A proline in a surface loop lay at the center of the site on the target, a DUF5069 domain-containing protein from a Vulcanimicrobiota bacterium. Its ring offered a small nonpolar surface, and the glycine-rich stretch that followed offered backbone groups for hydrogen bonding.

Target sequence: MNWPAVMDALDLTKRPPRSPRELLPGLQLFMAARTVDKLRATLPGGNIGDYQITGFSSSLLNALGVAEGVLRKVIAEAASEEEVARWIREHTDPERYHEINAKLEGRTVGERLNDPEFLRRYPSARNLPPETSRLDHLVVDDAESFREGSI

Starting minibinder, 94 residues: PKLDTDEDIVDYAVEILLDEKRAERFYNFLQEELKDERYDRREKNIILRLIYMVELVSDHEVSEEQIRKWLRKMLAQGAKPKVVKVLRKFAASQ

Structure prediction before any mutation:
């Protein structure tokens, strides 16, 4: 079996995963592209760095009823992202995607400002309007992580 | 095992991965290592990457050259101290 070049290229110590709002081709799911990037980084040849398959990625997989290990194997065997997106669409319920997206997007920074562990992990959250979607907060946090580690 | 150079490390790991019974024992060993709560997130991620490599080699016909490429890249990305520790600990447990 030839391993696709996609598996060999993804190093999340060099750049963040895609934005939570960025979509896989033909798949109307927030967090899906970002979750695929993180899973690719766990495969041989990748580097996930300090990222984890937790938080909104875990919430997405649970809402879809897809086991992390199953999706990782699908990604490892796929020749393209289109194949991954197709697999997800064929093994989940697309009628649920709008509800899933709304639920993810509706999570706000303000909901977590009284959680000391959240604030320790994401200190920049104090500086955002409390109504900011936590999906958008992840992009801010990504930018902070790579701006400080410019070497 | 001799684990002094990158190629020594790669050679030993390849021997494990290409031997079905040793790979199974290594897989089980890595799963137990992952339970150690003293490891930080980066250390746990390195152990997880080794686990996933064993799984892929077990499930697919992966060439020795491809395995060597994966291991060399992993060592070059800063995983070497942890990989060496894991391999030494595994070797001592055999």
């Amino acid at each position: 079996m030839n391993w696709p070049a996609v598996m060999d290229a993804l190093d999340l110590t060099k750049r963040p995963p895609r934005s939570p709002r960025e979509l896989l081709p033909g798949l109307q799911l927030f967090m899906a592209a970002r979750t695929v990037d993180k899973l690719r980084a766990t495969l041989p040849g990748g580097n996930i760095g300090d990222y984890q398959i937790t938080g909104f990625s875990s919430s997405l997989l649970n809402a879809l009823g897809v086991a992390e290990g199953v999706l990782r194997k699908v990604i490892a065997e796929a020749a393209s992202e289109e194949e991954v997106a197709r697999w997800i669409r064929e093994h989940t319920d697309p009628e649920r995607y709008h509800e899933i997206n709304a639920k993810l997007e509706g999570r706000t920074v303000g909901e977590r400002l009284n959680d000391p562990e959240f604030l320790r992990r994401y200190p920049s959250a104090r500086n955002l309007p409390p109504e900011t979607s936590r999906l958008d907060h992840l992009v801010v946090d990504d930018a902070e992580s790579f701006r400080e580690g410019s070497i | 095992p001799k684990l002094d150079t990158d190629e020594d490390i790669v050679d030993y790991a390849v021997e494990i991965l290409l031997d079905e019974k040793r790979a199974e024992r290594f897989y089980n060993f890595l799963q137990e290592e992952l339970k150690d709560e003293r490891y930080d997130r980066r250390e746990k991620n390195i152990i997880l990457r080794l686990i996933y490599m064993v799984e892929l080699v077990s499930d697919h016909e992966v060439s020795e050259e491809q395995i060597r490429k994966w291991l060399r890249k992993m060592l070059a990305q800063g995983a070497k101290p942890k990989v060496v520790k894991v391999l030494r600990k595994f070797a001592a447990s055999q």

The binder met this loop with its third and fourth helices. Each step mutated the running best, initially the starting design, and was compared with it. All structures, and the direction of every change in binding, came from computation and were never checked by experiment.

## Step 1: Q77S

Q77S, in the binder's fourth helix, was predicted to impair binding. The glutamine had rested against target N47. Serine is probably too short to keep that contact, although the variant could not be placed reliably on the target. The mutation was dropped.

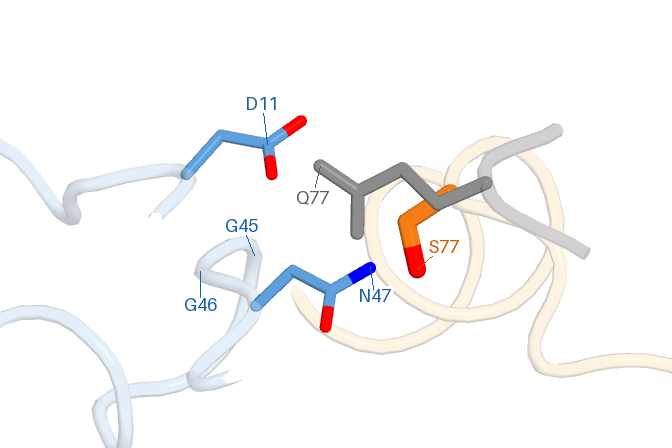
Q77S is shown with the old side chain in gray, the new one in orange, and target D11, G45, G46 and N47 in blue. Here and below, any dashes link polar atoms that lie close in one sampled model; only those that persist from model to model count as bonds in the text.

## Step 2: R42N

With R42N in the third helix, the design scored below the running best. The arginine had lain against target D50 and formed a salt bridge with it. Asparagine is shorter and neutral, so loss of the charge pair was a plausible cause, though its own contacts were uncertain. R42 stayed.

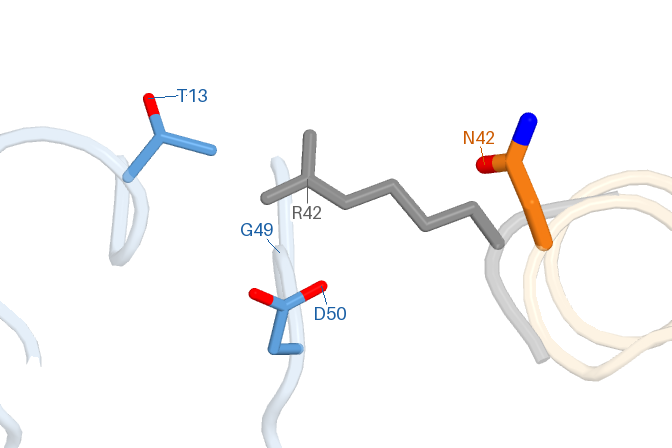
R42N is shown beside target T13, G49 and D50.

## Step 3: Q77H

Q77H came out behind in the prediction and was discarded. No dependable model showed whether histidine still met target N47. Since both a small side chain and a ring fared worse, glutamine's flexible reach and terminal amide may have suited that asparagine particularly well.

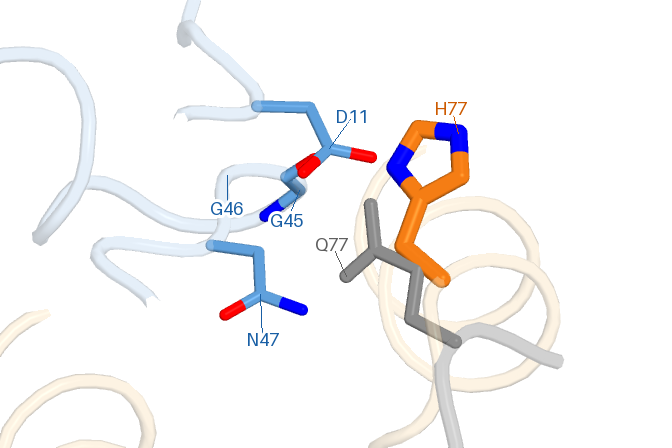
Q77H appears with target D11, G45, G46 and N47.

## Step 4: Y52F

The third-helix mutation Y52F was predicted to be damaging. Tyrosine had contacted target T42 and R72 and made a hydrogen bond to R72. Phenylalanine keeps the ring but lacks the hydroxyl. Its placement was unresolved, but a bulky ring may have been a poor fit among these polar neighbors without a compensating hydrogen bond. The running best was unchanged.

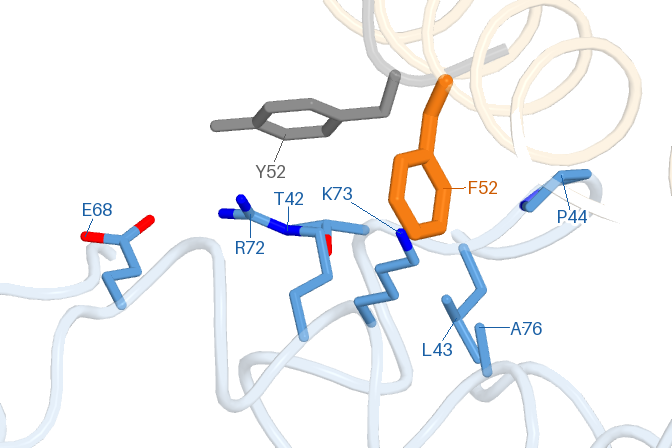
Y52F is shown among target residues including T42, L43, E68 and R72.

## Step 5: R41Y and Q77S

Pairing R41Y in the third helix with Q77S gave a design predicted to bind worse. Binder R41 had hydrogen-bonded to the backbone of target D50 and leaned on D50 and Q52, while binder Q77 had touched target N47. The new contacts could not be established. Because Q77S had been unfavorable alone, the tyrosine's effect remained unknown, and neither mutation was kept.

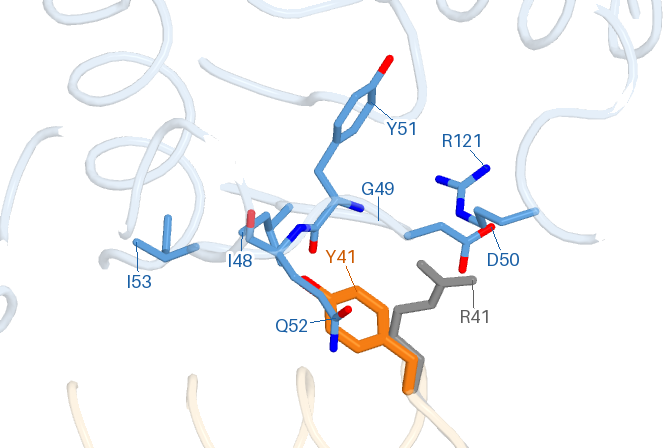
R41Y, laid onto the earlier design's pose, is shown near target D50, Y51, Q52 and R121.

## Step 6: R41M

R41M scored below the running best and was set aside. Methionine removed a positive charge close to target R121, which could have eased repulsion, but it also removed the group able to donate a hydrogen bond to the D50 backbone. That bond may have mattered more, though the model gave no clear binding arrangement.

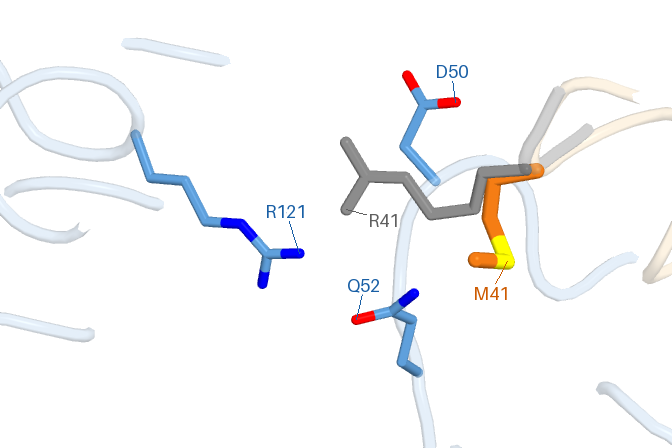
R41M is drawn with target D50, Q52 and R121.

## Step 7: R41I and N45L

Together, the third-helix mutations R41I and N45L were predicted to impair binding. Binder N45 had sat against target I48 and hydrogen-bonded to the backbone of G49 and Y51, on either side of the D50 held by binder R41. Aliphatic side chains cannot make such bonds, which probably left the loop without polar partners. The pose was uncertain, the two effects were inseparable, and the pair was dropped.

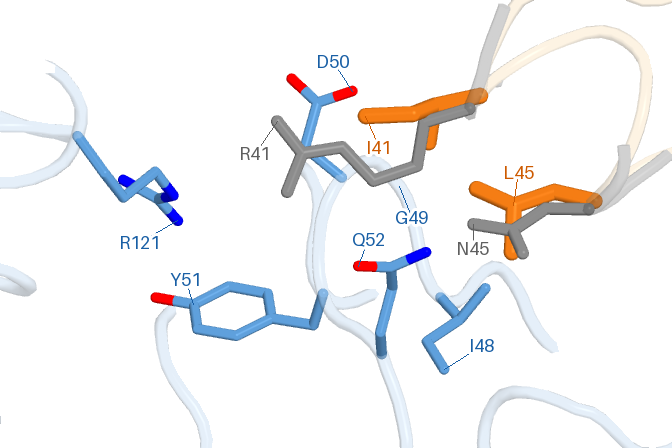
R41I and N45L are overlaid on the earlier pose beside target I48 through Q52 and R121.

## Step 8: W70Q

The fourth-helix variant W70Q came out behind in the prediction. Tryptophan had lain against target W3 and P44, ring-shaped residues that pair well with a broad aromatic face. The smaller, polar glutamine presumably could not replace that surface, and no trustworthy complex emerged. W70 was retained.

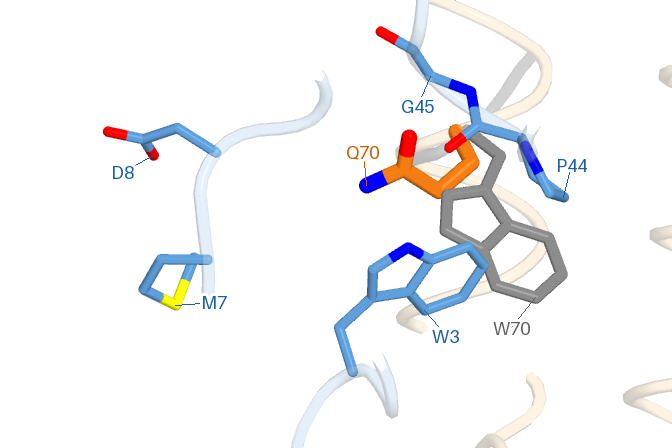
W70Q is shown with target W3, M7, D8, P44 and G45.

## Step 9: V62M and K73A

V62M in a binder loop, combined with K73A in the fourth helix, was predicted to be damaging. Valine had touched target W3, and lysine had contacted target G45 and hydrogen-bonded to the backbone of D8 and G45. Alanine's inability to make those bonds or methionine's extra length could have been responsible, and the poorly defined complex did not distinguish them. Neither was carried forward.

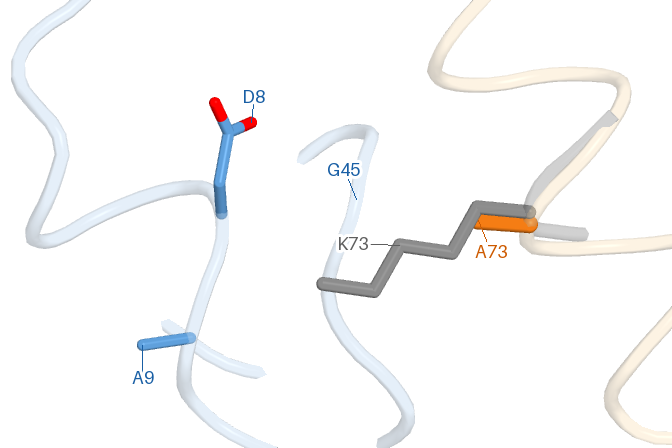
K73A is superimposed on the earlier pose near target D8, A9 and G45.

## Step 10: W70L and K73V

A design carrying W70L and K73V was predicted to bind worse and was discarded. It gave up both the aromatic face against target W3 and P44 and the amine that had reached the D8 and G45 backbone. Where the replacements sat was unclear, but hydrophobicity alone seemed insufficient on this part of the fourth helix.

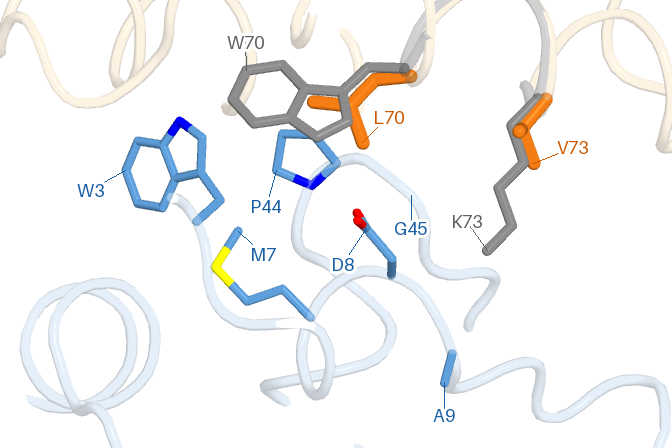
W70L and K73V are laid onto the earlier pose with target residues including W3, D8, P44 and G45.

## Step 11: R49K

R49K, in the third helix, scored below the running best. Arginine had hydrogen-bonded to the backbone of target G46 and rested on N47, whereas the lysine variant had no reliable placement. Since the charge was conserved, the reach and flat, multiple-donor guanidinium group of arginine were probably what counted. R49 stayed.

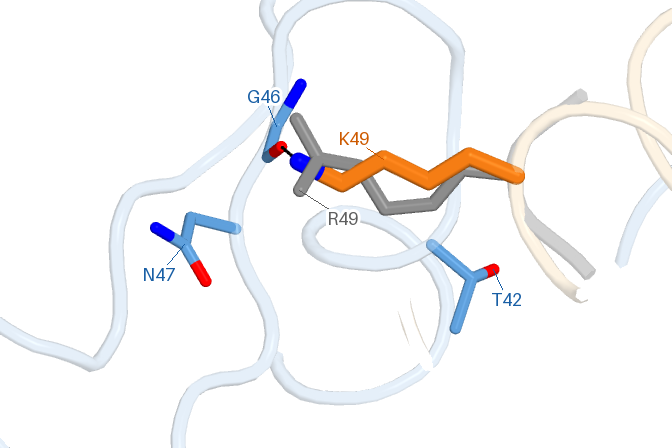
R49K appears beside target T42, G46 and N47.

## Step 12: R41Q

R41Q was predicted to impair binding and was not kept. Glutamine can donate hydrogen bonds, but it is neutral and shorter than arginine. Its contacts were unresolved. Taken with R41M, the result suggested that engaging target D50 and Q52 depended on arginine's length, charge or bonding geometry.

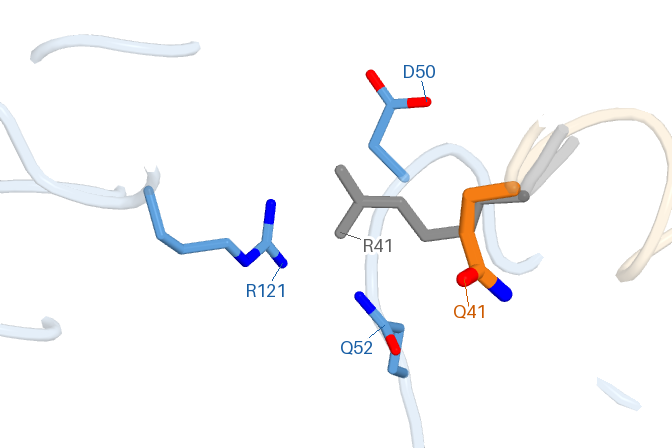
R41Q is shown near target D50, Q52 and R121.

## Step 13: R42L and M53Q

The third-helix pair R42L and M53Q came out behind in the prediction. Leucine could not preserve the salt bridge to target D50, and glutamine put a polar amide where methionine had covered target P44. Either change could have hurt, and the variant's position on the target was too uncertain to say more. The starting design remained the running best.

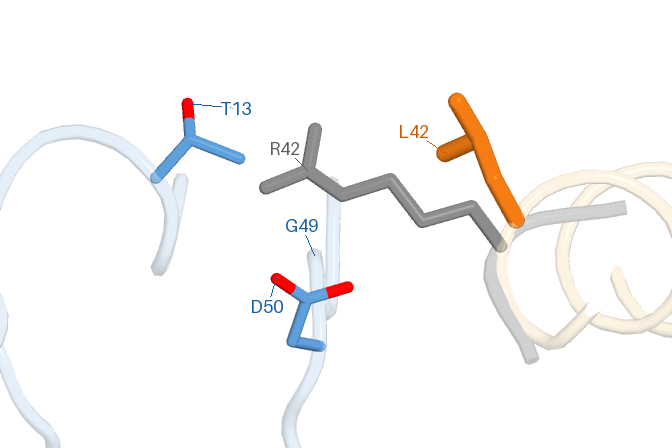
R42L is overlaid on the earlier pose with target T13, G49 and D50.

## Step 14: L56Y

L56Y, in the third helix, scored far above the running best and replaced it. Leucine had contacted target W3 and P44. Tyrosine kept P44 and met A76 in place of W3, so its larger ring may have bridged the target's loop and neighboring helix more effectively. No hydrogen bond was seen for its hydroxyl. Elsewhere, binder H60 lost its packing against target M1, as did binder K73 against target G45.

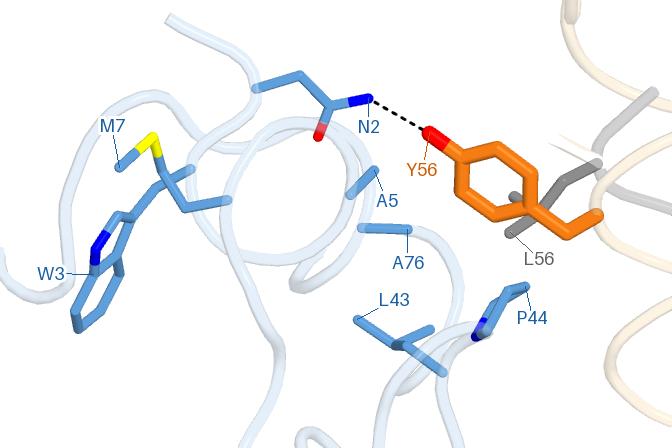
L56Y is shown among target residues including W3, L43, P44 and A76.

## Step 15: Y52V and D59S

Added to the L56Y design, the third-helix mutations Y52V and D59S were predicted to improve binding greatly, and both were kept. In the running best, binder Y52 had contacted target T42 and R72 and hydrogen-bonded to E68 and R72. Valine gave up those bonds, kept the packing and also reached target L43. Binder D59 had only grazed target K73, and serine made no lasting contact. Binder R49 gained a hydrogen bond to target N47, while binder E55 lost a salt bridge to target R72 and binder H60 lost a hydrogen bond to target E77.

Compact valine may have settled closer to the loop than the phenylalanine of step 4 could. However, the contacts did not readily explain so large a gain, and neither mutation was tested alone.

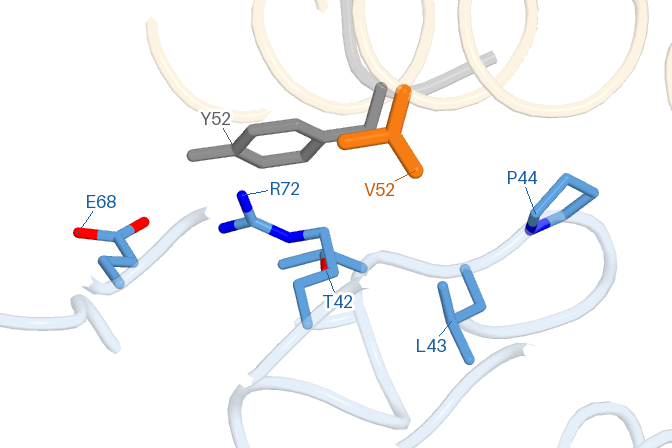
Y52V is drawn with target T42, L43, P44, E68 and R72.

## The resulting design

The best design overall carried Y52V, L56Y and D59S. It was predicted to bind far better than the start, and its interface was modelled with confidence.

Final sequence: PKLDTDEDIVDYAVEILLDEKRAERFYNFLQEELKDERYDRREKNIILRLIVMVEYVSSHEVSEEQIRKWLRKMLAQGAKPKVVKVLRKFAASQ

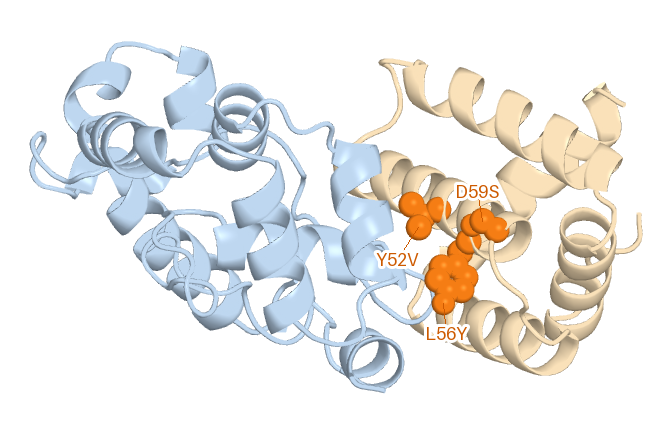
The final complex is shown with the target in pale blue, the binder in pale orange, and the side chains changed by Y52V, L56Y and D59S as orange spheres.

The predictions favored a binder that surrounded target P44 with large nonpolar surfaces, supplied by M53, W70 and Y56, the last also reaching target A76. Beside them, a compact V52 against target T42, L43 and R72 was favored, at least in the company of S59 and Y56.

Along the rest of the loop, they favored polar side chains of suitable reach. Binder R41 bonded to the target backbone at D50, N45 at G49 and Y51, R49 at G46, and K73 at G45. In the final model, binder K73 also paired with target D8, and binder R49 and Q77 both bonded to target N47. Arginine was preferred to asparagine at binder position 42, although its salt bridge was not among the final contacts.

The changes to avoid, according to the predictions, were shortening these polar side chains or making them nonpolar, substituting lysine at position 49 or histidine at 77, replacing W70 with glutamine, and keeping the ring at position 52 without its hydroxyl.